Interviewer: How does a small helical binder grip a site made largely of loops, where greasy side chains lie among polar groups that need hydrogen-bond partners? That is the problem posed by this bacterial pyridoxamine 5'-phosphate oxidase family protein.

The target sequence is: MMAIDTLGELRRIYRPPAARAGLKVLDHLDVHCRKFIALSPFYVISSARADGRADASPRGDPPGSLAHVLDDKTLLLPDRPGNRQVDTLMNLVERPHVGLVFFVPGLTETLRVNGRADISTDLGHMRPLAIKGKLPLSVLKVTVEEAFLHCAKALIRARLWEPEAQVERSCFPTYGQVLADQISGADAAEIDAGEEESARTELF

The starting 69-residue minibinder is: GREEYLALVEEDLEDLQQFGRLFAALFRHHARRNPDPEAQRRMFERLMRDFEAFAQYAIEDLEEAARRM

The predicted pose of the binder on its target:
Amino acid sequence: MMAIDTLGELRRIYRPPAARAGLKVLDHLDVHCRKFIALSPFYVISSARADGRADASPRGDPPGSLAHVLDDKTLLLPDRPGNRQVDTLMNLVERPHVGLVFFVPGLTETLRVNGRADISTDLGHMRPLAIKGKLPLSVLKVTVEEAFLHCAKALIRARLWEPEAQVERSCFPTYGQVLADQISGADAAEIDAGEEESARTELF
Amino acid sequence: GREEYLALVEEDLEDLQQFGRLFAALFRHHARRNPDPEAQRRMFERLMRDFEAFAQYAIEDLEEAARRM
Repeated sequence: MMAIDTLGELRRIYRPPAARAGLKVLDHLDVHCRKFIALSPFYVISSARADGRADASPRGDPPGSLAHVLDDKTLLLPDRPGNRQVDTLMNLVERPHVGLVFFVPGLTETLRVNGRADISTDLGHMRPLAIKGKLPLSVLKVTVEEAFLHCAKALIRARLWEPEAQVERSCFPTYGQVLADQISGADAAEIDAGEEESARTELF
Repeated sequence: GREEYLALVEEDLEDLQQFGRLFAALFRHHARRNPDPEAQRRMFERLMRDFEAFAQYAIEDLEEAARRM
């Protein structure tokens, strides 16, 4: 029927954003961005494969250890065990553009940081991100191009930080059971036991 | 204890192996983009310094753990 195939058609359907929305995009990390990052235990990093297909991966650490702001244009992100994020690193070698979304449980804002990333093995970049004396194997050095804090109605609608939004564990099969259904020959109990052990011993 | 120390030793050995693989991958990537032998030498030397710093950090970590036994 009707096709939406030009930017002009989209503009006619969607009203311009409020004037304040355009003013909130910074080209650096201000004091509020830095405070938000310091409080955050969790972000999602997006990257693109060599063929342009998108990828997104979660990252989590105790607040204060998740990321380090080196200066107002430079953000350092650690590589941790268990993230198994060779795929993200390989993507960034070919296409260095990243998109980051930081979350703070209890806050309805999100912080989005976009920029370019380089892989660093410099000890000076690793030290600020050590946890219990354990250095990350490498660090993503992000040169910040855009940063903006936004009150996300999505978090409000989802009731994401409300205790009542949590589901009972039994509502979803264990990871081992999912893999046993998907992979011929996989043993659910063996996988679940391995994941439980890894969570106790290999987080950092 | 002794068991904790030995676990740290194994962990550090695994980290050194993983760092070595990362090192090789980074150098290989650089070499593909920069055929200049002098630039390749500088990159290799830089990565070797980073590896040595990483190893020294691991040595200090093991020394501290040994003092607590």

Designer: It has to cover the nonpolar surface without stranding those polar groups. Every structure here, and every verdict on whether binding rises, falls or holds, is computed rather than measured.

Interviewer: Binder Phe23, in helix 1, has no steady target contact. Does p.Phe23Leu improve binding?

Designer: Yes, predicted binding rises greatly, making this variant the current lead. Leu23 rests against target Thr121, while binder Leu22 gains contact with target Leu137, and binder Phe54 with target Met126. The smaller side chain probably lets both helices settle closer.

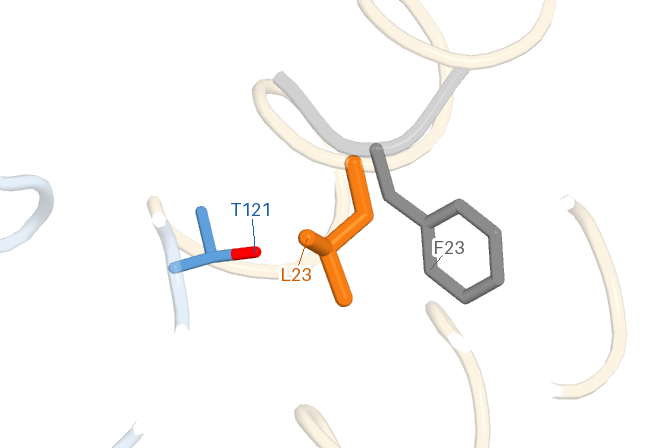
The p.Phe23Leu mutation beside target Thr121, with the old side chain gray, the new one orange and the target blue. Here and below, any dashes link polar atoms that lie close in one sampled model; the text counts only contacts that most of the models share.

Interviewer: Binder His29 touches target Val93. Is the p.His29Arg variant stronger or weaker than the current lead?

Designer: Neither, it is predicted to be about on par, so histidine stays. Arg29 forms a salt bridge with target Asp118, and binder Arg33 hydrogen-bonds to the target's Val93 backbone. Binder Leu22 trades target Leu137 for Thr121. Gains and losses may cancel.

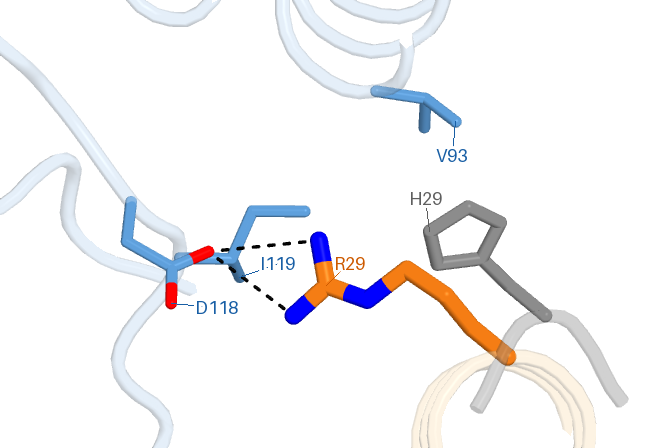
The p.His29Arg mutation with target Val93, Asp118 and Ile119.

Interviewer: Binder Asp50, in helix 2, sits against target Thr121 and hydrogen-bonds to it. Does p.Asp50Tyr weaken binding?

Designer: Yes, severely in the prediction. No reliable bound arrangement emerges, so the new contacts are unknown. A bulky ring plausibly cannot fit where the short aspartate does.

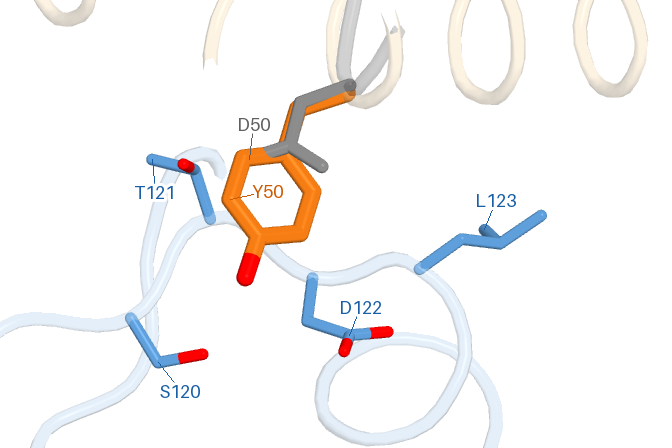
The p.Asp50Tyr variant laid onto the lead's pose, with target Ser120 through Leu123.

Interviewer: Does pairing p.His29Met with p.Asp50Asn, at the contacts with target Val93 and Thr121, improve binding?

Designer: No, computed binding is far worse, and the binder cannot be placed with confidence. This pair alone cannot tell us which mutation is responsible.

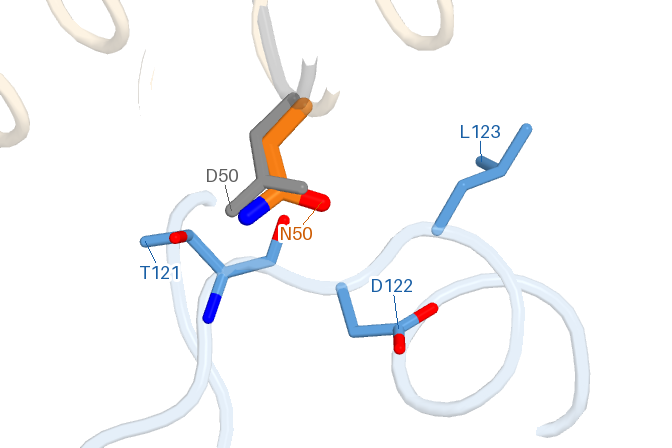
The p.Asp50Asn mutation laid onto the lead's pose, with target Thr121, Asp122 and Leu123.

Interviewer: Binder Phe54 lies against target Met126 and Leu135. Is p.Phe54Arg stronger or weaker?

Designer: Stronger, by prediction, and it joins the current lead. Arg54 keeps the Leu135 contact and hydrogen-bonds to the backbone of target Pro136, although binder Asp15 loses its salt bridge to target Lys134. Arginine seems to suit this loop, offering a greasy stem for the leucine and a donor tip for a carbonyl.

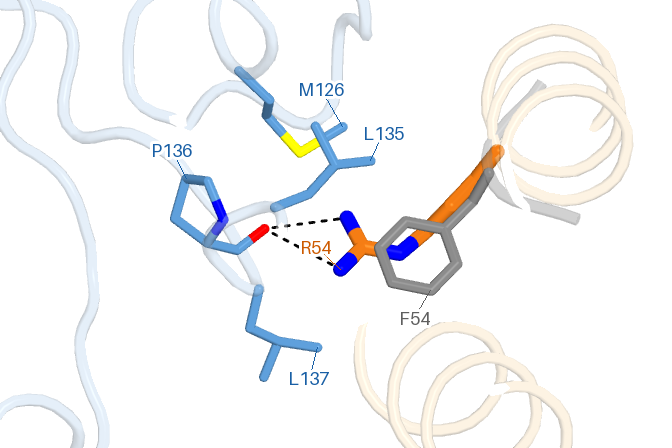
The p.Phe54Arg mutation with target Met126, Leu135, Pro136 and Leu137.

Interviewer: Binder Gln18 touches target Leu137, and binder Asp50 holds target Thr121. Does p.Gln18Ala with p.Asp50Leu weaken binding?

Designer: Yes, the predicted loss is large. Ala18 hardly reaches Leu137, while Leu50 meets target Ile119 and Ser120 and makes a backbone hydrogen bond with Thr121. The binder shifts: its Asp15 engages target Lys134 and Leu137, its Phe19 trades target Met126 for Ser138, and its Leu22 and Leu23 lose their packing. Removing the polar side chain at 50 may unseat the helices.

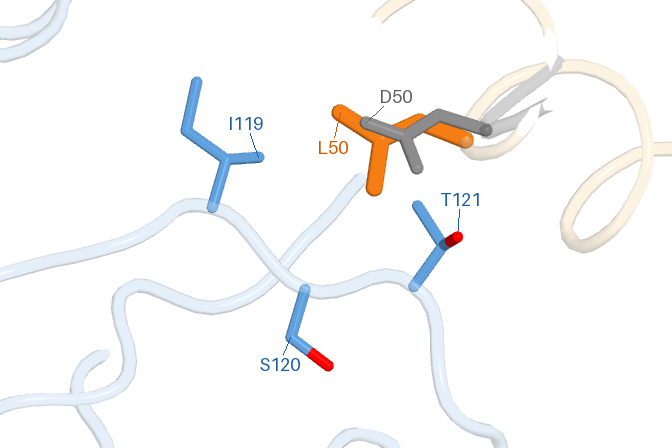
The p.Asp50Leu mutation with target Ile119, Ser120 and Thr121, the old binder laid onto the new pose.

Interviewer: Does p.Gln18Ala alone, trimming the side chain on target Leu137, improve binding?

Designer: No, modelled binding stays about the same, and the lead keeps glutamine. Ala18 again only grazes Leu137, so that contact looks dispensable. This points to Leu50 as the main trouble in the pair.

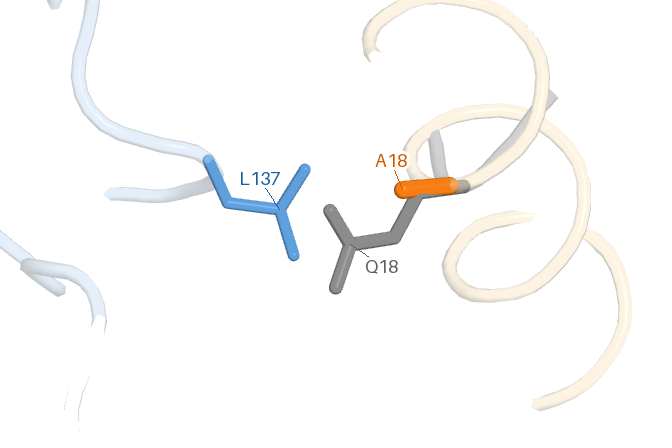
The p.Gln18Ala mutation beside target Leu137.

Interviewer: Binder Leu26 nestles against target Ile119. Is p.Leu26Trp stronger or weaker?

Designer: Much weaker in the prediction, with no dependable placement on the target. Both residues are hydrophobic, so the likely problem is tryptophan's size and rigid shape.

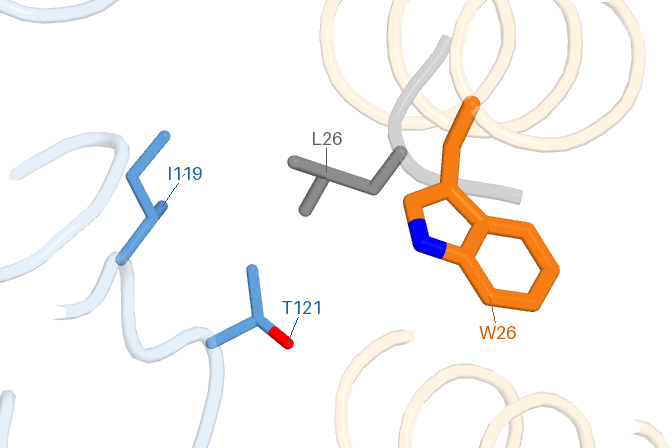
The p.Leu26Trp variant laid onto the lead's pose, with target Ile119 and Thr121.

Interviewer: Binder Arg46 has no steady partner. Binder Tyr57 touches target Leu123, Arg127 and Leu135 and hydrogen-bonds to the Gly133 backbone. Does p.Arg46Gln with p.Tyr57His weaken binding?

Designer: Yes, it is expected to. Gln46 makes no lasting contact either. His57 keeps both leucines but loses Arg127 and Gly133. Its shorter reach is the likelier cause, though neither mutation is isolated.

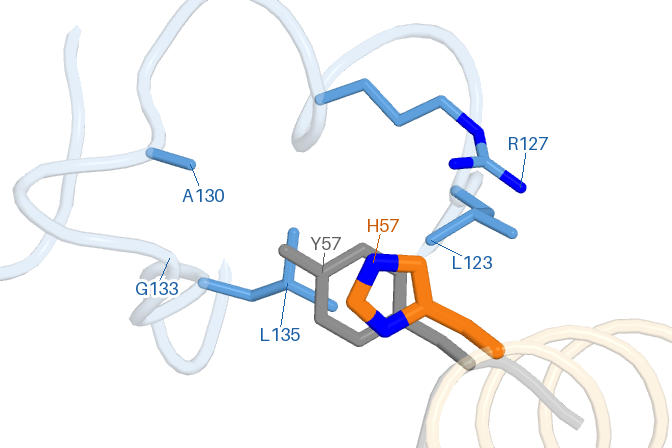
The p.Tyr57His mutation with target Leu123, Arg127, Gly133 and Leu135.

Interviewer: Neither Asp12 nor Arg46 of the binder steadily touches the target. Does p.Asp12Tyr with p.Arg46Lys improve binding?

Designer: Yes, predicted binding goes up, and both enter the current lead. Tyr12 only brushes target Gly133, and Lys46 scarcely meets target Thr121. Such faint contacts don't explain the gain, and neither mutation can take the credit alone.

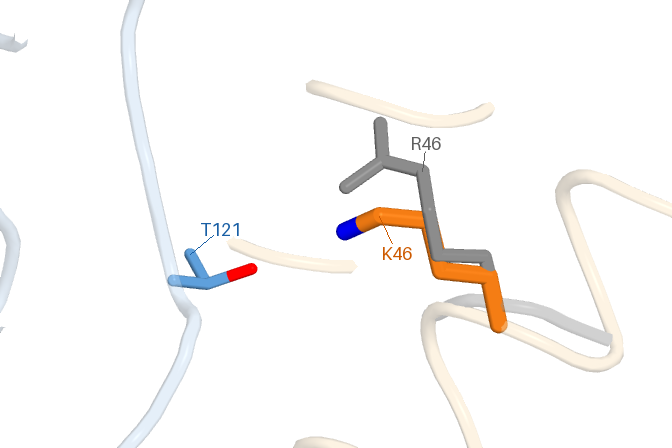
The p.Arg46Lys mutation beside target Thr121.

Interviewer: Binder Arg54 engages target Leu135 and the Pro136 backbone. Is p.Arg54Asp stronger or weaker?

Designer: Far weaker, as computed. Asp54 merely skims target Met126 and Leu135, and the returning salt bridge from binder Asp15 to target Lys134 doesn't compensate. Aspartate probably fails because it is short and cannot donate a hydrogen bond to the carbonyl.

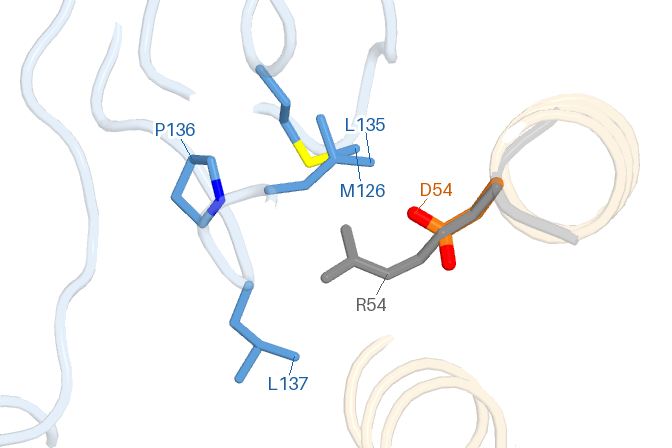
The p.Arg54Asp mutation with target Met126, Leu135, Pro136 and Leu137.

Interviewer: Back at the hydrogen bond to target Thr121, does p.Asp50Asn by itself weaken binding?

Designer: No, predicted binding looks unaffected, and the lead keeps aspartate. Asn50 preserves the packing and hydrogen bonding and also bonds to the Thr121 backbone, suggesting that size and polarity matter more than charge. That casts suspicion on Met29, or the combination, in the earlier pair, although the lead has since changed.

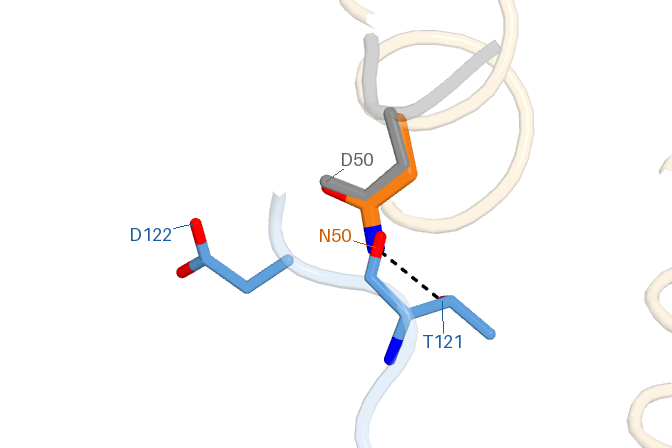
The p.Asp50Asn mutation with target Thr121 and Asp122.

Interviewer: Does p.Gln18Met, replacing the glutamine on target Leu137, improve binding?

Designer: No, it is modelled as about the same, so Gln18 stays. Met18 also leans on Leu137, and its greasier character apparently adds little.

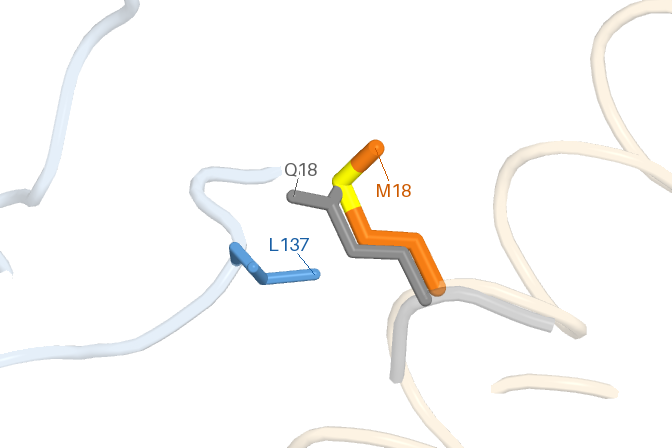
The p.Gln18Met mutation beside target Leu137.

Interviewer: And p.His29Gln, where the histidine meets target Val93: stronger or weaker?

Designer: Neither, it is predicted to match the current lead, which stands. Gln29 keeps the Val93 contact, so a ring seems unnecessary.

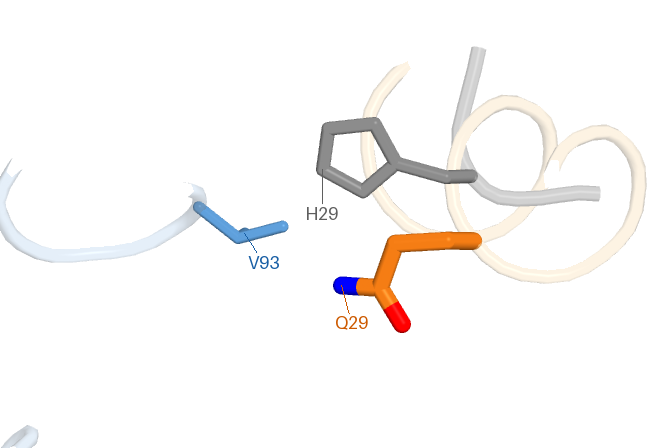
The p.His29Gln mutation beside target Val93.

Interviewer: Binder Lys46 grazes target Thr121, and binder Asp50 hydrogen-bonds to it. Does p.Lys46Ser with p.Asp50Arg weaken binding?

Designer: Yes, predicted binding drops sharply, leaving no trustworthy pose. The mutations aren't separated, but a long arginine crowding Thr121 would fit the other results at position 50.

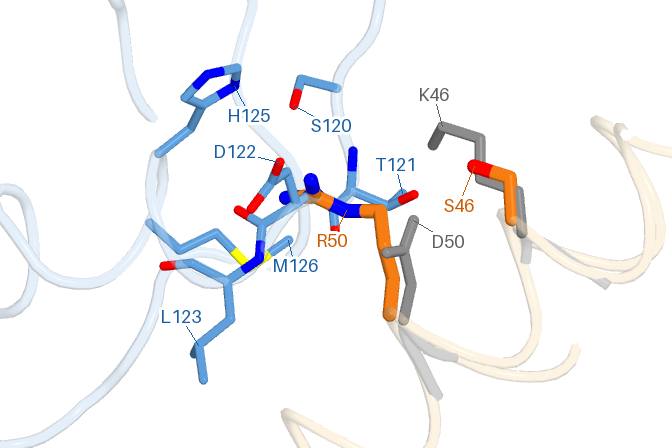
The p.Asp50Arg and p.Lys46Ser variant laid onto the lead's pose, with target Ser120 through Leu123, His125 and Met126.

Interviewer: Binder His29 touches target Val93, and binder Arg54 holds target Leu135 and Pro136. Does p.His29Ala with p.Arg54His improve binding?

Designer: No, it is expected to bind worse. Ala29 nearly loses Val93. His54 keeps Leu135 but lacks the Pro136 hydrogen bond, while binder Asp15 regains target Lys134. Either shortened side chain could account for the decline.

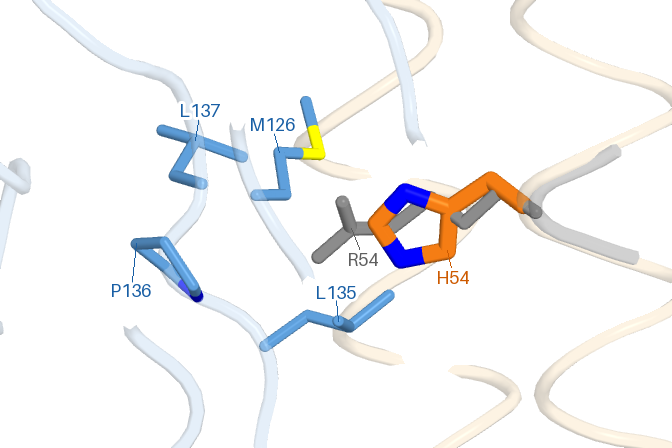
The p.Arg54His mutation with target Met126, Leu135, Pro136 and Leu137.

Interviewer: Which variant ranks best overall?

Designer: The one carrying p.Asp12Tyr, p.Phe23Leu, p.Arg46Lys and p.Phe54Arg. It is predicted to bind far better than the start, with a confidently modelled interface.

Its sequence is: GREEYLALVEEYLEDLQQFGRLLAALFRHHARRNPDPEAQRRMFEKLMRDFEARAQYAIEDLEEAARRM

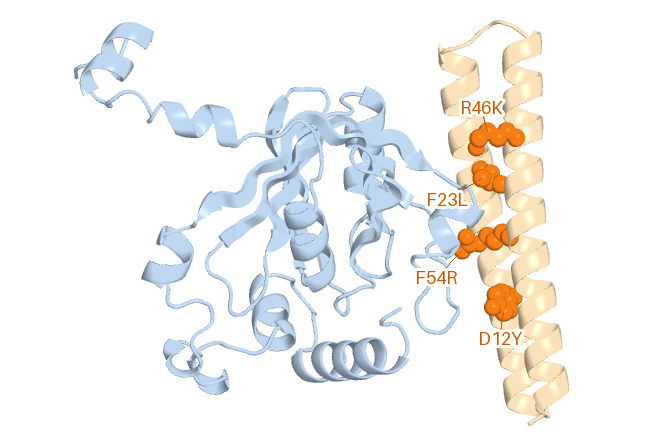
The whole final complex, with the target pale blue, the binder pale orange and the side chains that differ from the start as orange spheres.

Interviewer: So what does this target want from a binder?

Designer: The predictions favor a nonpolar face on helix 1, with binder Phe19, Leu22, Leu23 and Leu26 covering target Ile119, Thr121, Met126 and Leu137. Leucine beats phenylalanine at 23 and tryptophan at 26. Binder position 18 tolerates alanine or methionine, and 29 arginine or glutamine. The binder's Tyr12 and Lys46 are favored as a pair, for unclear reasons.

On helix 2, they favor side chains that both pack and hydrogen-bond: aspartate or asparagine at 50 for target Thr121, arginine at 54 for target Leu135 and the Pro136 backbone, and probably tyrosine at 57 to reach the target's Gly133 backbone. They argue against bulky or greasy residues at 50, aspartate at 54, and giving up the backbone bond at 54 to recover the salt bridge with target Lys134.